Swapping side chains on a minibinder for a HEPN domain protein

The target is a MAE-28990/MAE-18760-like HEPN domain-containing protein from Roseobacteraceae, or possibly one domain of it: MTQNMTDQSEAPGTIAEMKEAVGSLFMLWSRVEADLVKALAELSGPPKADTPHGIGRTLAAWKALHEDIAGRGTDHLEVVCALHGHLAGALRVRNAIAHGLESYGIAGSDGSGEAYFQCRLKDAPEVITLRHLKACLSRLAGARMHISRLTYAALHPGERGLQSLYDDVTDLMRRHED

The starting design is a 74-residue minibinder: MREVYENFKAMLKRNKKEWKKAIKRLEKVLKRQKESGGPKEFIGIVEMLISSYKNLIAEGEIELKAFKKAADEQ

Co-folded model of the target and the binder:
Amino acid sequence: MTQNMTDQSEAPGTIAEMKEAVGSLFMLWSRVEADLVKALAELSGPPKADTPHGIGRTLAAWKALHEDIAGRGTDHLEVVCALHGHLAGALRVRNAIAHGLESYGIAGSDGSGEAYFQCRLKDAPEVITLRHLKACLSRLAGARMHISRLTYAALHPGERGLQSLYDDVTDLMRRHED
Amino acid sequence: MREVYENFKAMLKRNKKEWKKAIKRLEKVLKRQKESGGPKEFIGIVEMLISSYKNLIAEGEIELKAFKKAADEQ
């Protein structure tokens, strides 16, 4: 097979792209989980052996710790909850594919439609499209910076905490590649 | 394809309710932070999250139409 994508068919290229996106999703989640563990350690001190087990428990612990530090009814916690919602949604996608995959296909009779996985998680249907997978990757990639910024803000309450982190990032971006 | 469409529709309905609530809560945060002169970086996070939720809704509606067309063609 010289090239699977030379005829502009959506079927072969789209399925390959879907598989690649799934691989990237699992890899990126490993990085996000490490970021969350680091955030927990910075917020509460070095973790004990066998602290939060698994991505879901780590994410829940992260949110709970911000609630303990910032308190209910704060704008900080509202932002943490919103970011948690994004991460939980992306985790649901990952779990649906990992544990609930039932079938896959391409919308449209000519193979030109969106590729999708049809999944079921806890008796709820989850239809995961290539577009949705790419959105999850984008959300996870963006979330890594937000996790760090929210950790800093929680440890340095007030506007100077976030501004200091912003200033550090800005200085880093001005540097030349060496 | 009718089953995929119905499953996607049900999923999108559940998710949109949740996403719209998040947007409303974040818009309140954004208004308070701008009025009180809150940190620019924090305001930026809020704006990015609002945009992300809005994009999820808009993209979902586009995909729903595509699945409906595919289902109707069969």

The binder lays two helices across a long site. One target helix supplies acidic D75 and E78, followed by V79, A82, L83 and H86. Another helical stretch presents R131, R139, H146 and R149, while strands contribute A107, E114, Y116, V127 and T129.

All structures and binding changes here are computed rather than measured, and reflect how a predictive model rates each interface. Each variant is built on and compared with the best design so far, the incumbent.

What does E59→F do in the binder's second helix?

Result: Computed binding goes down. Phenylalanine lies against target R131, as glutamate does, but cannot complement its positive charge, which may explain the drop. Binder R14 also loses a hydrogen bond to the backbone of target P125.

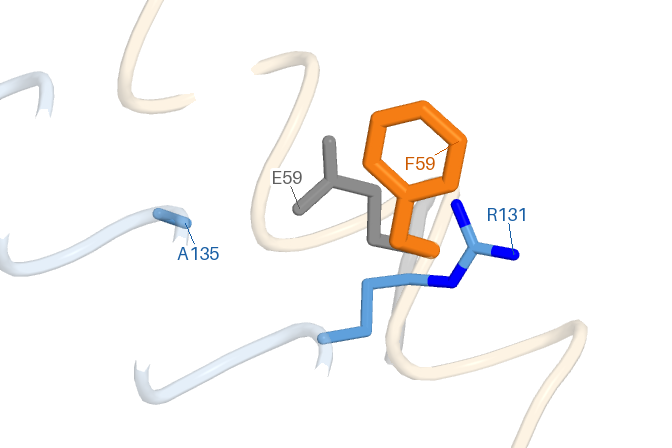
E59→F beside target R131 and A135, with the old side chain in gray, the new one in orange and target residues in blue. Here and below, any dashes link polar atoms that lie close in one sampled model; the text follows the consensus of the predictions, so the two can differ.

How does L26→T fare in the first helix?

Result: Predicted affinity is far lower. Leucine rests on target A82, whereas the threonine variant cannot be placed reliably on the target. A shorter, more polar side chain probably covers this nonpolar spot poorly.

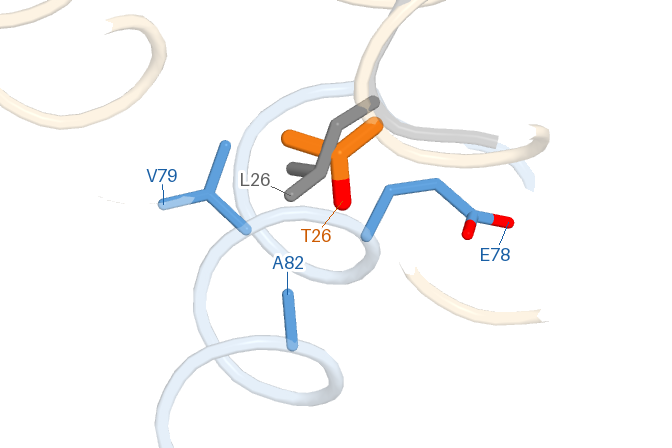
L26→T near target E78, V79 and A82.

What about the longer glutamine, L26→Q?

Result: Predicted affinity decreases sharply, again without a trustworthy bound structure. Glutamine has reach and suits helices, so its polarity next to target A82 is the likelier problem.

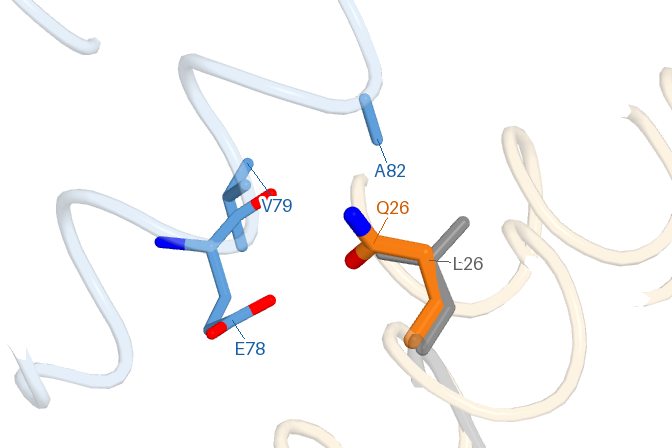
L26→Q overlaid on the incumbent's pose, with target E78, V79 and A82.

And an aromatic ring, L26→Y?

Result: This variant is far inferior by the score, and its placement is also uncertain. Tyrosine may be too bulky. Together, the three swaps suggest that the space by target A82 needs both leucine's size and its hydrophobicity.

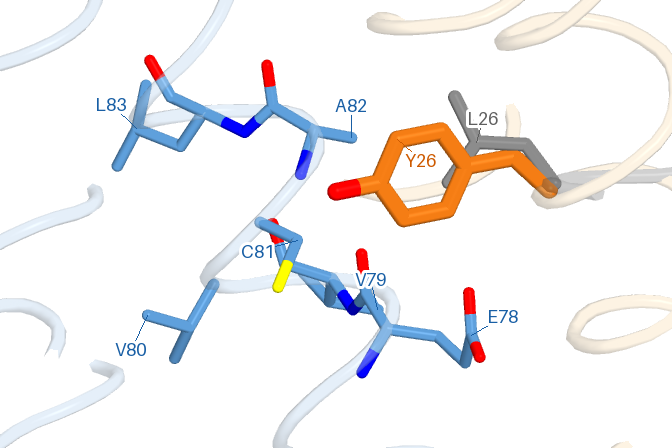
L26→Y overlaid on the incumbent's pose, with target E78 through L83.

What happens when Y53→F removes a hydroxyl from the second helix?

Result: Computed binding goes up, and this variant becomes the incumbent. The ring gives up hydrogen bonding to the target backbone at A82 and H86 but packs against both residues, while binder L26 gains contact with target V79. Nonpolar packing seems to be worth more here than the hydroxyl's bonds.

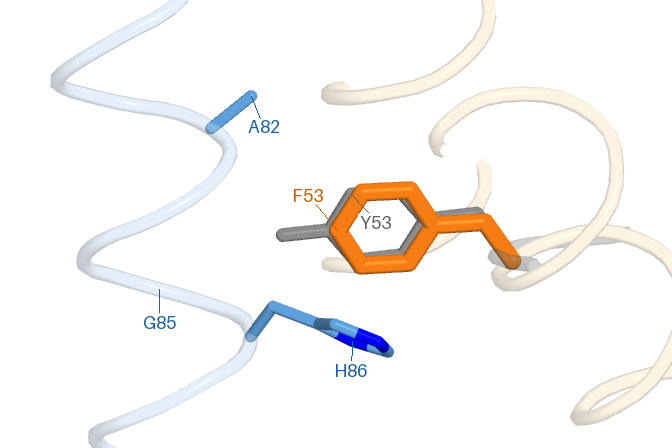
Y53→F beside target A82, G85 and H86.

What does F67→L do near the end of that helix?

Result: Predicted affinity is about the same, so F67 stays. Phenylalanine covers target A107, Y116, V127 and T129, while leucine only grazes A107 and T129. The contacts do not explain why that loss costs so little.

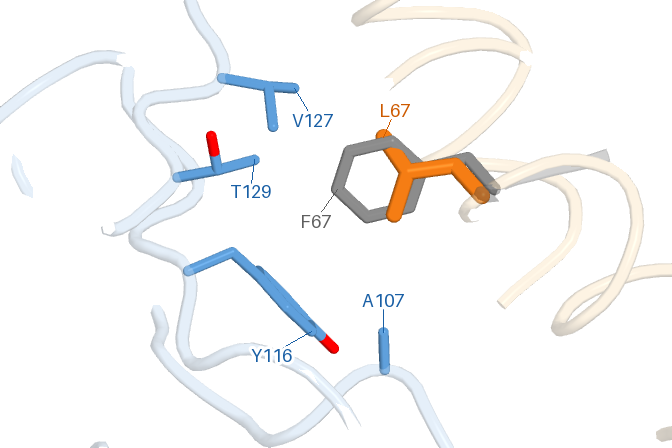
F67→L with target A107, Y116, V127 and T129.

How does a trim to alanine, E59→A, compare?

Result: Predicted affinity is lower. Alanine hardly reaches target R131. With both a large and a small neutral replacement doing worse, glutamate's charge looks like the useful feature.

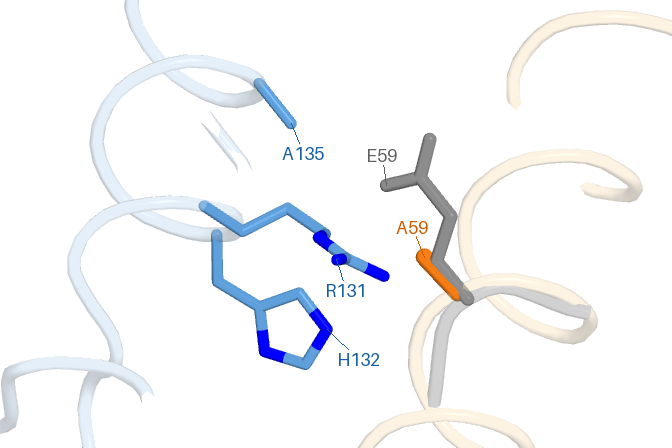
E59→A near target R131, H132 and A135.

What about E63→S, one helical turn along?

Result: Predicted affinity increases, and S63 joins F53 in the incumbent. Glutamate forms a salt bridge with target R131 and a hydrogen bond with T129, but sits close to the target's negative E114. Serine hydrogen-bonds to both E114 and R131, plausibly relieving that repulsion. Elsewhere, binder S52 and N55 settle against target R139, while binder N7 and R14 lose polar contacts.

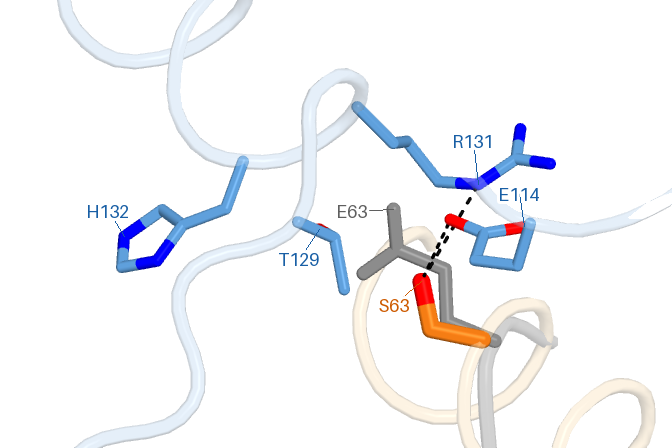
E63→S among target E114, T129, R131 and H132.

What follows from adding a charge next door with I62→K?

Result: Computed binding is essentially unchanged, and I62 stays. Both side chains lie against target R131. Lysine brings like charges together, perhaps offset by a new hydrogen bond from binder S63 to target T129.

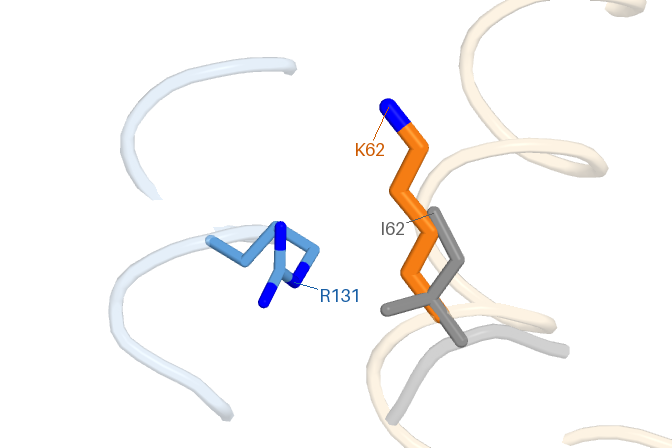
I62→K beside target R131.

Does S51→A, midway along the second helix, matter?

Result: Predicted affinity holds level, so the swap is dropped. Serine has no consistent target contact in this incumbent, and alanine merely brushes target R139.

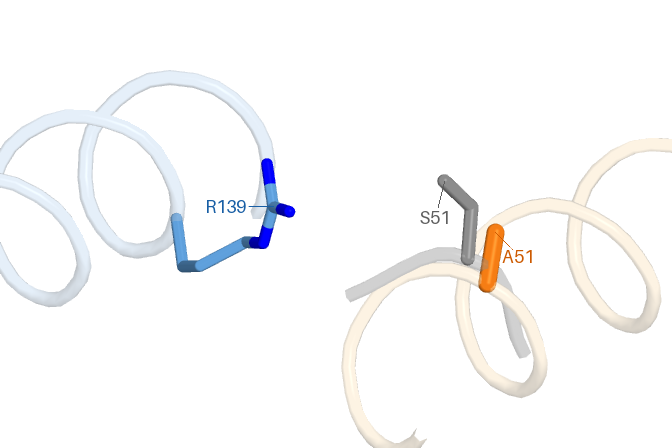
S51→A near target R139.

How does F42→L fare near the start of that helix?

Result: The variant roughly ties with the incumbent, which keeps F42. Phenylalanine touches target D75, H76, V79 and L150, while leucine retains only V79. A smaller hydrophobic group apparently suffices.

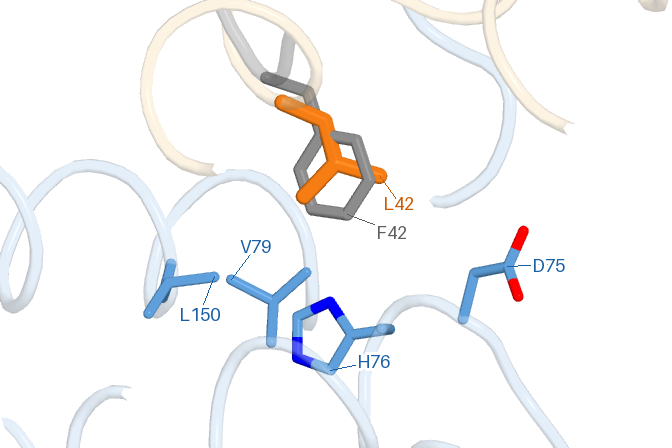
F42→L with target D75, H76, V79 and L150.

What do R25→K and S63→K, one on each helix, do together?

Result: Computed binding goes down steeply, leaving no dependable bound structure. In the incumbent, R25 pairs with target E78, and S63 bonds to target E114 and R131. Lysine at 63 might crowd or repel R131, but neither swap is tested alone, so the blame cannot be assigned.

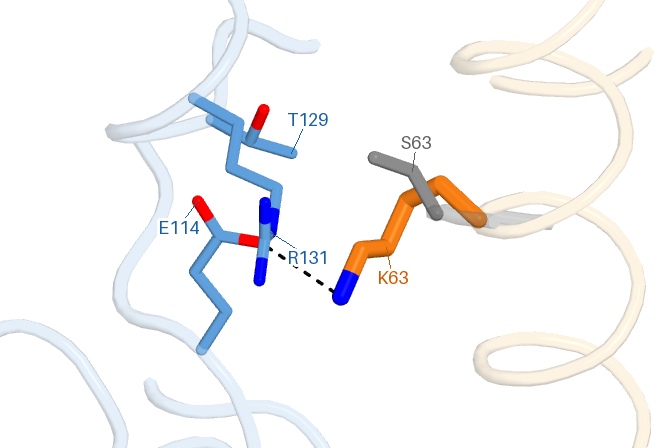
S63→K among target E114, T129 and R131.

What does E59→F do now that the binder carries F53 and S63?

Result: Predicted affinity is much lower. The ring contacts target R131 and A135, but the glutamate it replaces now forms a salt bridge with R131. With binder E63 gone, E59 may have inherited the job of balancing that charge, making its loss costlier.

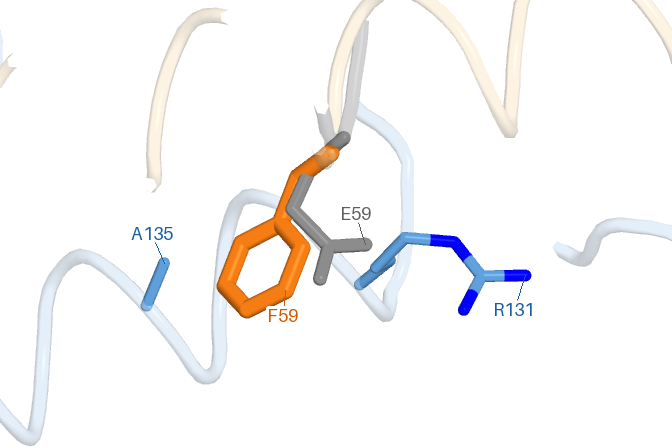
E59→F next to target R131 and A135.

What comes of N7→I, early in the first helix?

Result: Computed binding barely moves, and N7 stays. Asparagine touches target P125, and isoleucine adds E126 and V127. The wider contact brings no evident benefit.

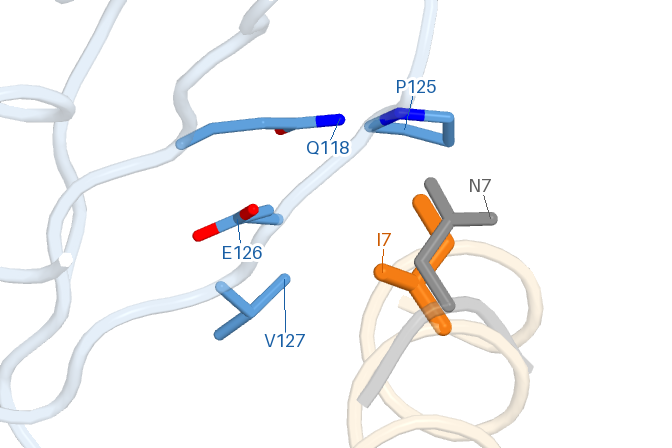
N7→I near target Q118, P125, E126 and V127.

How about V29→N, farther along the same helix?

Result: Predicted affinity decreases greatly. Valine nestles against target D75 and E78, whereas asparagine hydrogen-bonds to the D75 backbone and to E78. Target E78 trades its salt bridge with binder R25 for one with R32, and binder F53 loses contact with target A82. The new bonds probably fail to repay the disturbed packing and the cost of stripping water from an amide.

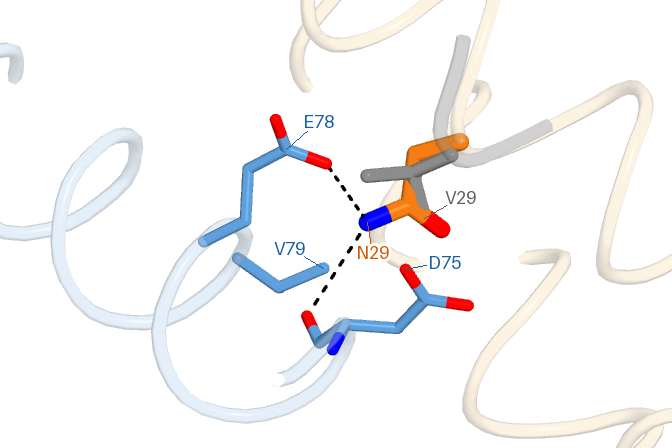
V29→N beside target D75, E78 and V79.

What happens with M48→Y and F67→L together on the second helix?

Result: The pair is superior by the score, and both swaps are kept. Methionine touches only target H146, while tyrosine spreads over R139, G142, A143 and H146 and hydrogen-bonds to the R139 backbone. Binder L67 keeps contact with target E114 and T129 but gives up A107, Y116 and V127. Y48 is a plausible source of the gain, since F67→L was neutral in an earlier incumbent, but no variant isolates it.

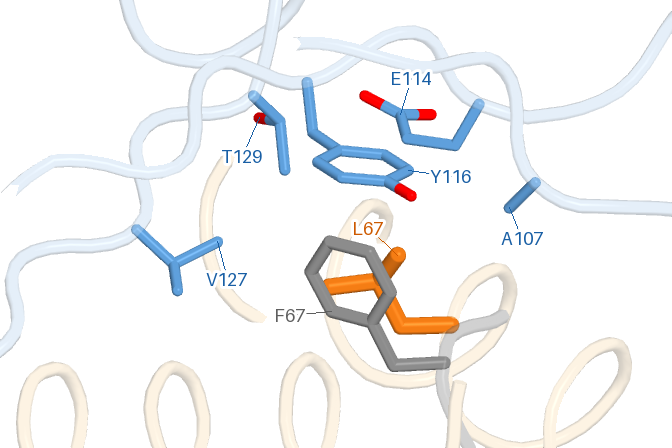
F67→L with target A107, E114, Y116, V127 and T129.

The best design overall carries M48→Y, Y53→F, E63→S and F67→L, and its predicted affinity is far higher than the starting design's, with a confidently modelled interface: MREVYENFKAMLKRNKKEWKKAIKRLEKVLKRQKESGGPKEFIGIVEYLISSFKNLIAEGEISLKALKKAADEQ

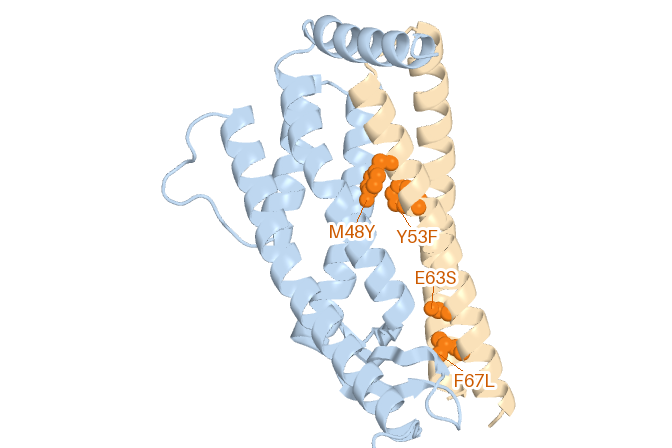
The final complex, with the target in pale blue, the binder in pale orange and the side chains changed from the start as orange spheres.

So what does this target want? The predictions favor well-fitted hydrophobic side chains along the target helix from D75 to H86: leucine at binder position 26, valine at 29 and phenylalanine at 53. Polar replacements at 26 or 29, and bulky tyrosine at 26, are the ones to avoid.

Around target R131 and E114, they favor careful placement of charge. Binder position 59 does best with glutamate facing R131, while 63, close to E114, does better with a small, neutral hydrogen-bonding serine. Avoid neutralizing 59 or putting lysines at both 25 and 63.

They also favor tyrosine at binder position 48, lying across the target from R139 to H146, at least alongside leucine at 67. Binder positions 7, 42, 51, 62 and 67 tolerate the single swaps tried, so adding or removing contacts there need not change predicted binding.